Side-chain swaps in a minibinder against a DUF2017 domain-containing protein

The target is a DUF2017 domain-containing protein from Microbacteriaceae.

Target sequence: MRAFEPDGDGSVHAVLEPVEAALLAQLAGQVAGLLAEQRGGAAADLAILRLLPDAYPDDSEASAEFRRFTADELTEKKLRNARILISDCAGAADADGPSTVHLDTASIGAWLRSLTDVRLVLATRLGITEDGDLGPDDDEEALMLSDVYDWLGFVQDSLVNALED

Starting binder sequence: GSFKSFEELRELIRNLIKEGKAPYHVEIVMNHEYDLAEKGIEEVAKEDPEYARELFKEFLKFLKFVKLSIRKLEAERRAR

This is the structural model for those sequences.
Amino acid sequence: MRAFEPDGDGSVHAVLEPVEAALLAQLAGQVAGLLAEQRGGAAADLAILRLLPDAYPDDSEASAEFRRFTADELTEKKLRNARILISDCAGAADADGPSTVHLDTASIGAWLRSLTDVRLVLATRLGITEDGDLGPDDDEEALMLSDVYDWLGFVQDSLVNALED
Amino acid sequence: GSFKSFEELRELIRNLIKEGKAPYHVEIVMNHEYDLAEKGIEEVAKEDPEYARELFKEFLKFLKFVKLSIRKLEAERRAR
Repeated sequence: MRAFEPDGDGSVHAVLEPVEAALLAQLAGQVAGLLAEQRGGAAADLAILRLLPDAYPDDSEASAEFRRFTADELTEKKLRNARILISDCAGAADADGPSTVHLDTASIGAWLRSLTDVRLVLATRLGITEDGDLGPDDDEEALMLSDVYDWLGFVQDSLVNALED
Repeated sequence: GSFKSFEELRELIRNLIKEGKAPYHVEIVMNHEYDLAEKGIEEVAKEDPEYARELFKEFLKFLKFVKLSIRKLEAERRAR
């Protein structure tokens, strides 16, 4: 990819290869799928718990009901952010070569949030520990996921560095 | 309200770093605060759209601050 650059009007652009745009859309789609499955067996997934606020079991039933409504709104917001990113990538993913992706202010926010969501899901699946091991080195799939995790970090940094002060 | 000011959020991240929290933990905590801040800005937008746009600009600056802080911590841990 070519890094994000400011357009001078609050918007930004980058140049993506088709495979890069498709990967971004696929990863955001996986996060959207996890969120859409709702709580239950999928809610026991550590990755989903890290994306949504925890319940407070010692609170009154009224407080628990309020937190559940808030979590539903946050879930819907995360789904919208993922869909915005997928939509922004659609043309570039179908292109014959590198193409420009333009992000307005709403898309910038959606991308920053969706890329964070994707990275937290990947970090959980990689088993990244608090003590700083960045991931397993014991198989090819884990090394590939680690490379994707780092590349998403580069995409985030590129976008953040393009933001005007 | 249900969300902190951006100055309170900057202090929160500084305290997490001083406590020696790993970059991954800082990102989880800040991600929850981002969700609450976005919700708060959306509520403001229902009554004062212009002020909500100004809050969103400050929110983006804060996201930049947090991302740079986390990237610095990640780089420090890899250098060990």

Every structure and outcome described here is a computed prediction, and none rests on a measurement.

Mutant 1. D35W and R71Y are made together in the starting design, which serves as the first reference. Binder Asp35, in helix 2, lies against target Leu74 and forms salt bridges with Lys78 and Arg113, while binder Arg71, in helix 3, pairs with target Asp157. The mutant is inferior by the score, and neither swap is kept. It cannot be placed reliably on the target, so its contacts are unknown. Trading complementary charges for bulky aromatic rings is a plausible cause, but the cost cannot be assigned to either swap alone.

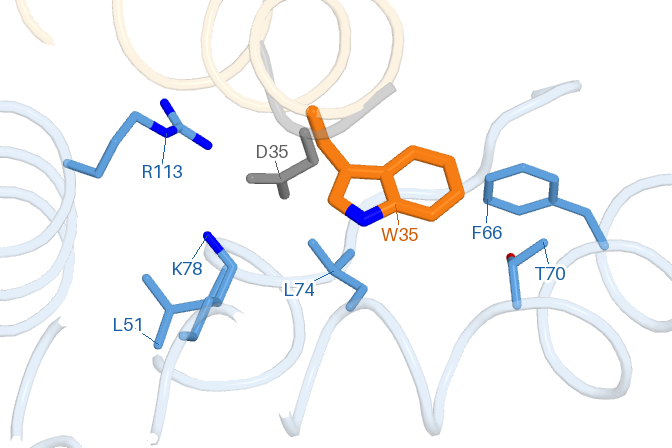
The D35W site, with the old side chain in gray, the new one in orange and target residues, including Leu74, Lys78 and Arg113, in blue. Here and below, any dashes link polar atoms that lie close in one sampled model; only those that persist from model to model count as bonds in the text.

Mutant 2. R78E reverses a charge near the end of binder helix 3, where Arg78 has no lasting contact with the target. Predicted binding is essentially unchanged, and the reference stands. Glu78 also stays clear of the target, although elsewhere binder Glu27 loses its packing against target Thr116. The position probably tolerates either charge because it has no partner across the interface.

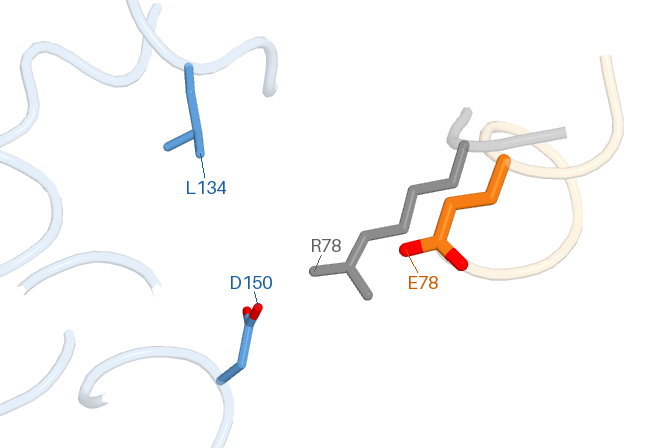
R78E, shown with target Leu134 and Asp150.

Mutant 3. A22E places an acid in the binder loop before helix 2, where Ala22 only grazes target Glu130. The mutant is about level with the reference by the score and is not carried forward. Glu22 reaches target Asp131 and Gly132. Any benefit from the added contact may be offset by bringing a negative charge up to an already acidic loop.

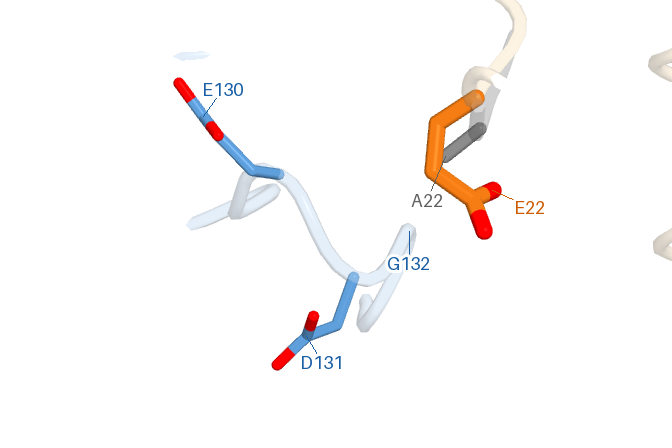
A22E beside target Glu130, Asp131 and Gly132.

Mutant 4. K67V shortens a side chain in binder helix 3, where Lys67 donates a hydrogen bond to target Thr116 and rests against Val160. The mutant is predicted to bind far more weakly, and the reference keeps its lysine. No dependable model of the complex emerges. A valine side chain cannot form hydrogen bonds, so one possible reading is that this design relies on the polar link to Thr116 to position helix 3.

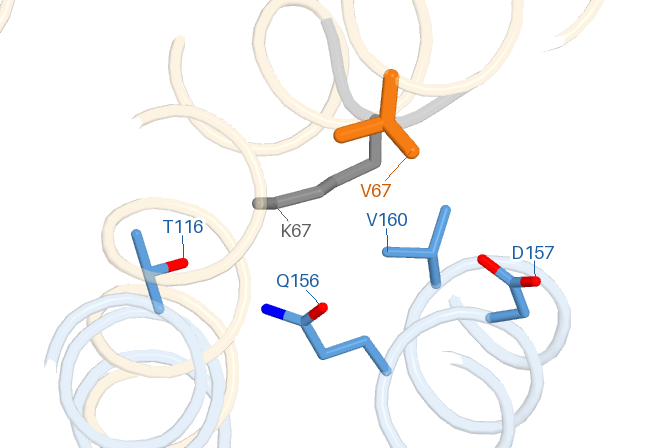
K67V laid onto the reference pose, with target Thr116, Gln156, Asp157 and Val160.

Mutant 5. H32F and R77I put hydrophobic residues into binder helices 2 and 3. His32 has no persistent target partner, whereas Arg77 forms a hydrogen bond with the backbone of target Asp131. Together the swaps are expected to make little difference, and both are set aside. Phe32 settles against target Ala55, Tyr56 and Phe66, and binder Ile28 gains contact with target Pro53, but Ile77 no longer engages the target. The new packing may balance the lost hydrogen bond, or both changes may simply matter little.

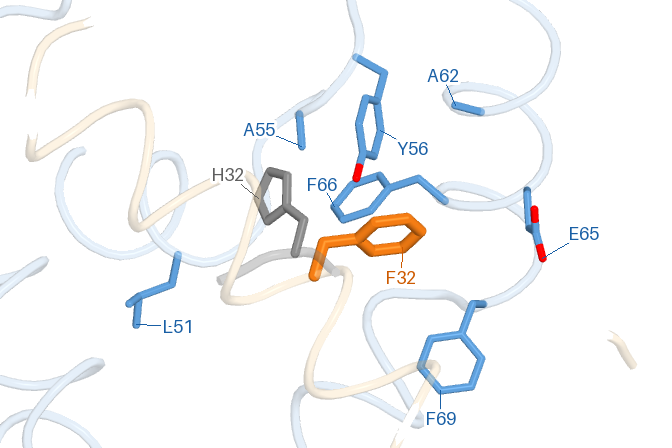
H32F among target residues including Ala55, Tyr56 and Phe66.

Mutant 6. A22I in the binder loop is combined with N31L in helix 2. Ala22 makes only glancing contact with target Glu130. Binder Asn31 forms side-chain and backbone hydrogen bonds with target Arg113 and lies against Thr116 and Leu120. By the score this mutant is far inferior, and it is dropped. Its position on the target is too uncertain for contacts to be read. Leucine resembles asparagine in size but lacks its amide, which makes lost bonding to Arg113 a likely cause, though Ile22 may share the blame.

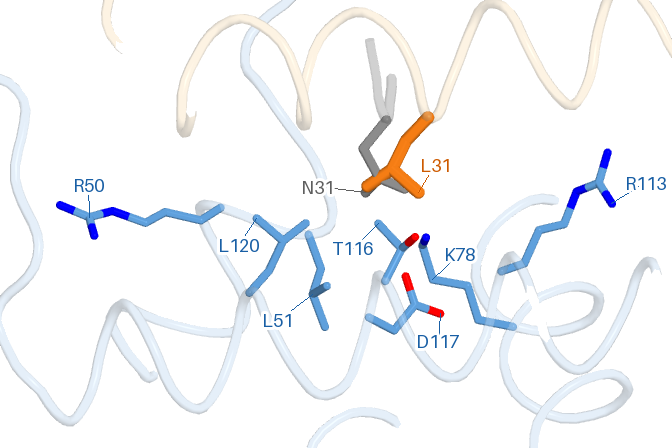
N31L with nearby target residues, including Arg113, Thr116, Asp117 and Leu120.

Mutant 7. I28E introduces a charge in binder helix 2, where Ile28 leans on target Arg50. Predicted binding stays about the same, so isoleucine is retained. Glu28 lies against target Arg50 and Leu120 and forms a salt bridge with the arginine, while binder Glu74 gains one with target Arg119. The new charge pairing may do no more than repay the cost of partly removing a carboxylate from water.

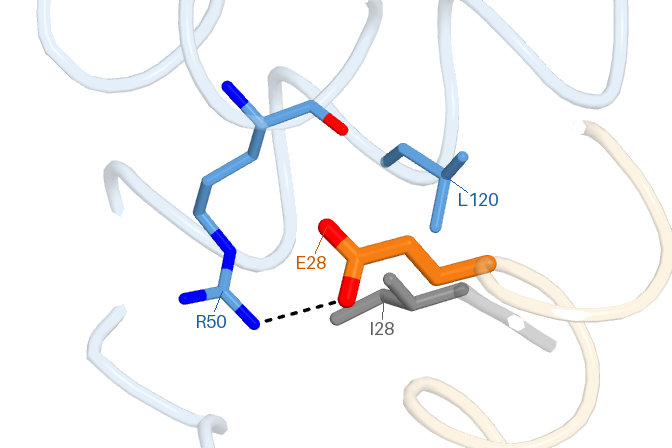
I28E next to target Arg50 and Leu120.

Mutant 8. A22T in the binder loop is paired with L63Y in helix 3. Ala22 brushes target Glu130, and binder Leu63 sits against target Leu112. The mutant is predicted to bind more tightly and becomes the reference, with both swaps carried forward. Thr22 contacts target Glu130 and Gly132. Tyr63 keeps the packing against target Leu112, extends to Val160 and forms hydrogen bonds with Thr116, Gln156 and the Leu112 backbone. Elsewhere, binder Lys67 gains contact with target Gln156, and binder Leu60 leaves target Ile108. Tyrosine seems suited to this mixed surface, offering a ring to the nonpolar groups and a hydroxyl to the polar ones, but its contribution is not separated from that of Thr22.

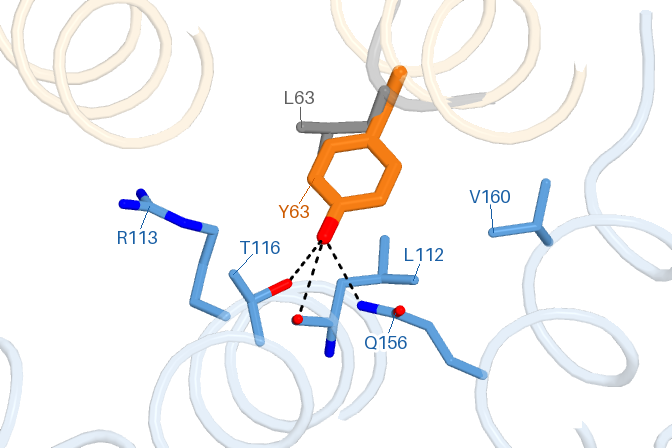
L63Y with target Leu112, Arg113, Thr116, Gln156 and Val160.

Mutant 9. E27D shortens an acidic side chain in binder helix 2, where Glu27 now forms a salt bridge with target Arg119. The swap is expected to hurt binding and is not adopted. Asp27 preserves the bridge. Binder Tyr24 gains contact with target Glu130 and binder Glu38 pairs with target Lys77, while binder Phe56 loses target Thr105. These shifts do not clearly explain the decline, which may reflect the shorter reach of aspartate or its lower tendency to form helices.

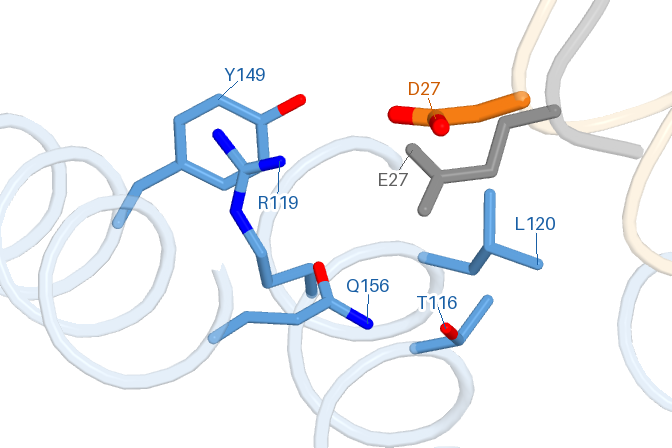
E27D and target residues including Thr116, Arg119 and Leu120.

Mutant 10. E33I replaces Glu33, a residue of binder helix 2 that makes no sustained contact with the target. Weaker binding is predicted, and the reference is unchanged. Ile33 finds no partner either, but binder Asn31 loses its backbone hydrogen bond with target Arg113, and binder Tyr63 loses its bond to the backbone of target Leu112. The effect appears indirect, perhaps a small shift in how the helix sits.

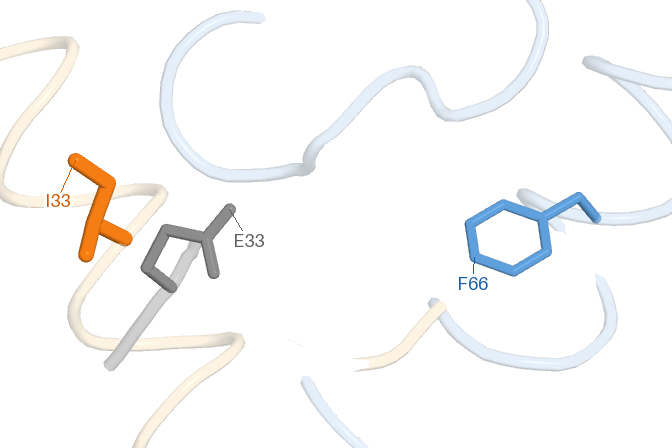
E33I, shown with target Phe66.

Mutant 11. Y34A removes an aromatic ring from binder helix 2, where Tyr34 lies against target Arg113. The mutant is far superior by the score and takes over as the reference. Ala34 still touches Arg113. Binder Asn31 gains a hydrogen bond to target Asp117, binder Glu38 forms a salt bridge with target Lys77, and binder Leu60 returns to target Ile108. In exchange, binder Glu27 loses its bridge to target Arg119, and binder Tyr63 its bonds to target Gln156 and the Leu112 backbone. The ring may have crowded Arg113, so that a methyl group lets the surrounding helix fit better.

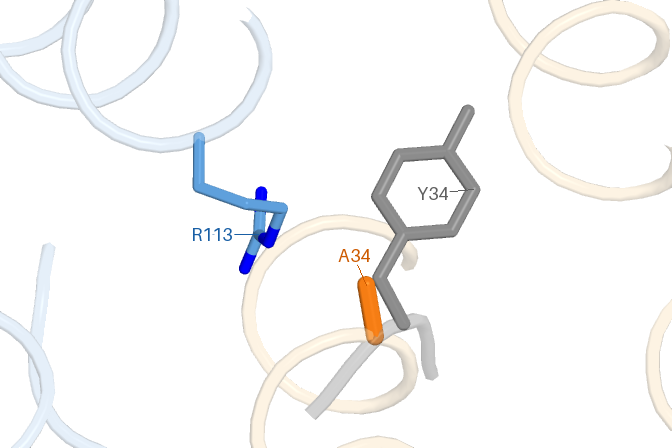
Y34A beside target Arg113.

Mutant 12. I28Q puts a neutral amide into binder helix 2, where Ile28 now contacts target Arg50 and Leu120. This swap is expected to hurt binding greatly and is discarded. Gln28 forms a hydrogen bond with the Arg50 backbone but gives up the packing. Binder Lys67 comes close to the like-charged target Arg119, and binder Lys39 loses packing with target Glu73, although binder Tyr63 regains its bond to the backbone of target Leu112. Polarity alone is an unlikely cause, since glutamate is tolerated in the earlier background of mutant 7. That side chain keeps the packing and pairs with Arg50, whereas glutamine does neither.

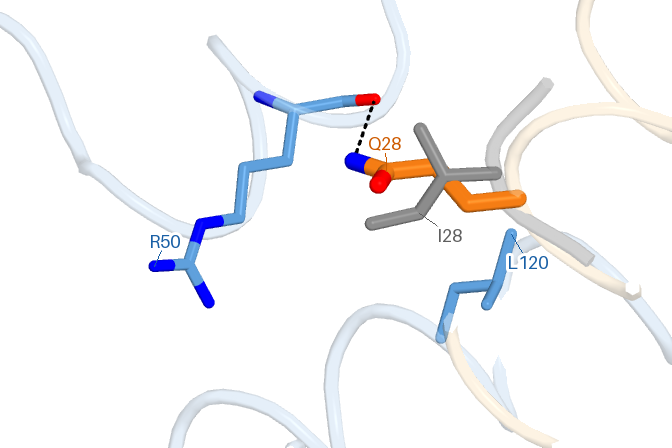
I28Q with target Arg50 and Leu120.

Mutant 13. Y24L alters the early part of binder helix 2, where Tyr24 forms hydrogen bonds with target Arg50 and Thr124 and rests on Leu120, Ala123 and Thr129. The score shows no clear difference, and tyrosine stays. Leu24 contacts target Ile128 and Thr129. Along the same target loop, binder Thr22 and His25 gain hydrogen bonds to Glu130 and Thr22 touches Asp131, while binder Arg77 loses its salt bridge to Asp131. Closer engagement of this loop may compensate for the missing tyrosine contacts.

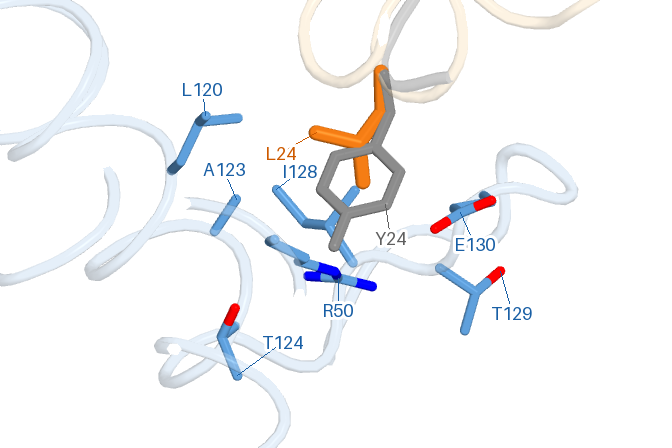
Y24L among target residues including Arg50, Thr124, Ile128 and Thr129.

Mutant 14. K67V is made in the reference carrying A22T, Y34A and L63Y. Here binder Lys67, in helix 3, forms a hydrogen bond with target Gln156 and lies against both Gln156 and Val160. Tighter binding is predicted, and the mutant becomes the reference. Val67 retains the packing without the hydrogen bond. Binder Thr22 bonds to the backbone of target Glu130, and binder Tyr24 and His25 gain contact with target Ile128 and Glu130, respectively. Hydrogen bonds to target Thr124 and Asp117 are lost, as is packing against Glu73. The contrast with mutant 4 may arise because binder Tyr63 now bonds to target Thr116, freeing position 67 to present a compact nonpolar group to Val160. The other intervening swaps could also contribute.

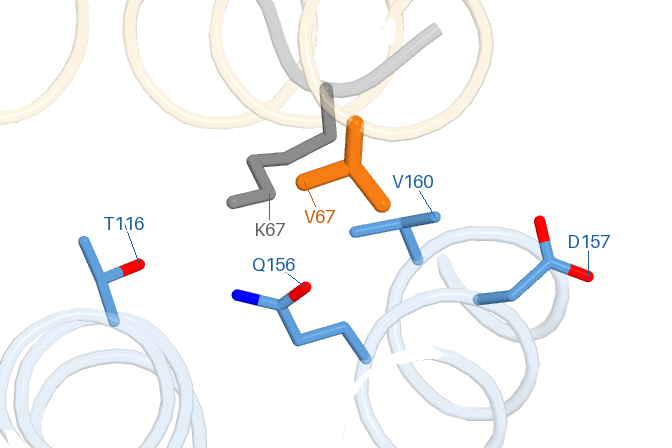
K67V with target Thr116, Gln156, Asp157 and Val160.

Mutant 15. E27W brings a large aromatic group into binder helix 2. In this reference, Glu27 lies against target Thr116, Arg119 and Leu120, with a salt bridge to Arg119 and a hydrogen bond to Gln156. The mutant is predicted to bind about equally well and is not kept. Trp27 covers target Thr116, Leu120 and Gln156 without those polar links. Binder Tyr24 and Ile28 recover contacts with target Thr124 and Leu120, while binder Ala34, Leu60 and Tyr63 give up some of theirs. Broad packing apparently substitutes for charge pairing, which, taken with E27D, suggests that reach matters more here than charge.

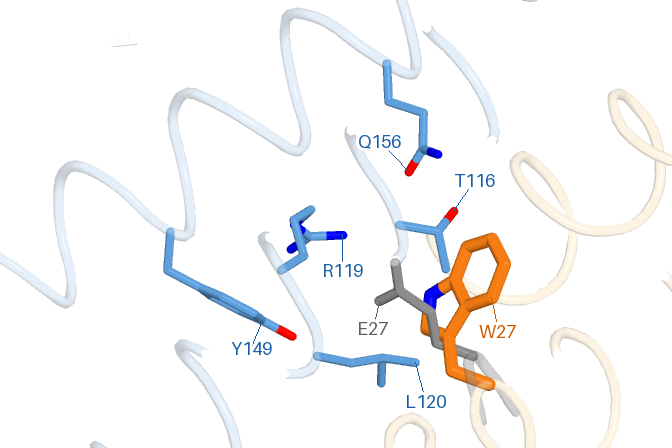
E27W with target Thr116, Arg119, Leu120, Tyr149 and Gln156.

The best design overall is mutant 14, which carries A22T, Y34A, L63Y and K67V. It is far superior to the starting design by the score, and its interface is modelled with confidence.

Final binder sequence: GSFKSFEELRELIRNLIKEGKTPYHVEIVMNHEADLAEKGIEEVAKEDPEYARELFKEFLKFYKFVVLSIRKLEAERRAR

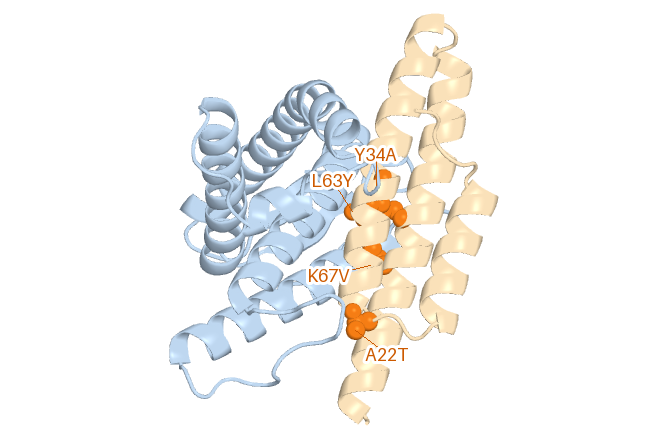
The whole final complex, with the target in pale blue, the binder in pale orange and the side chains that differ from the start as orange spheres.

The predictions favor a binder whose helix 2 meets the target's charged surface with complementary polar groups. Binder Asn31 forms hydrogen bonds with target Arg113, binder Asp35, Glu38 and Glu42 pair with the basic patch of target Lys77, Lys78 and Arg113, and binder Lys39 pairs with target Glu73. Beside Arg113, a small alanine at binder position 34 is strongly preferred to tyrosine. Binder position 28 appears to need a side chain that packs against target Arg50, position 27 accepts glutamate or tryptophan, and position 24 accepts tyrosine or leucine.

On binder helix 3, the favored arrangement has Tyr63 against target Leu112 and bonded to Thr116, a gain seen jointly with binder Thr22 at the target's Glu130 loop. Valine at binder position 67 suits target Val160, but is expected to help only in the later background, where Thr116 has another partner. The predictions argue against aspartate at binder position 27, glutamine at 28 and isoleucine at 33, and against the paired swaps that strip the amide from Asn31 or the charges from Asp35 and Arg71. Extra contacts, such as those made by binder Glu22 or Glu28, are not by themselves a sign of tighter predicted binding.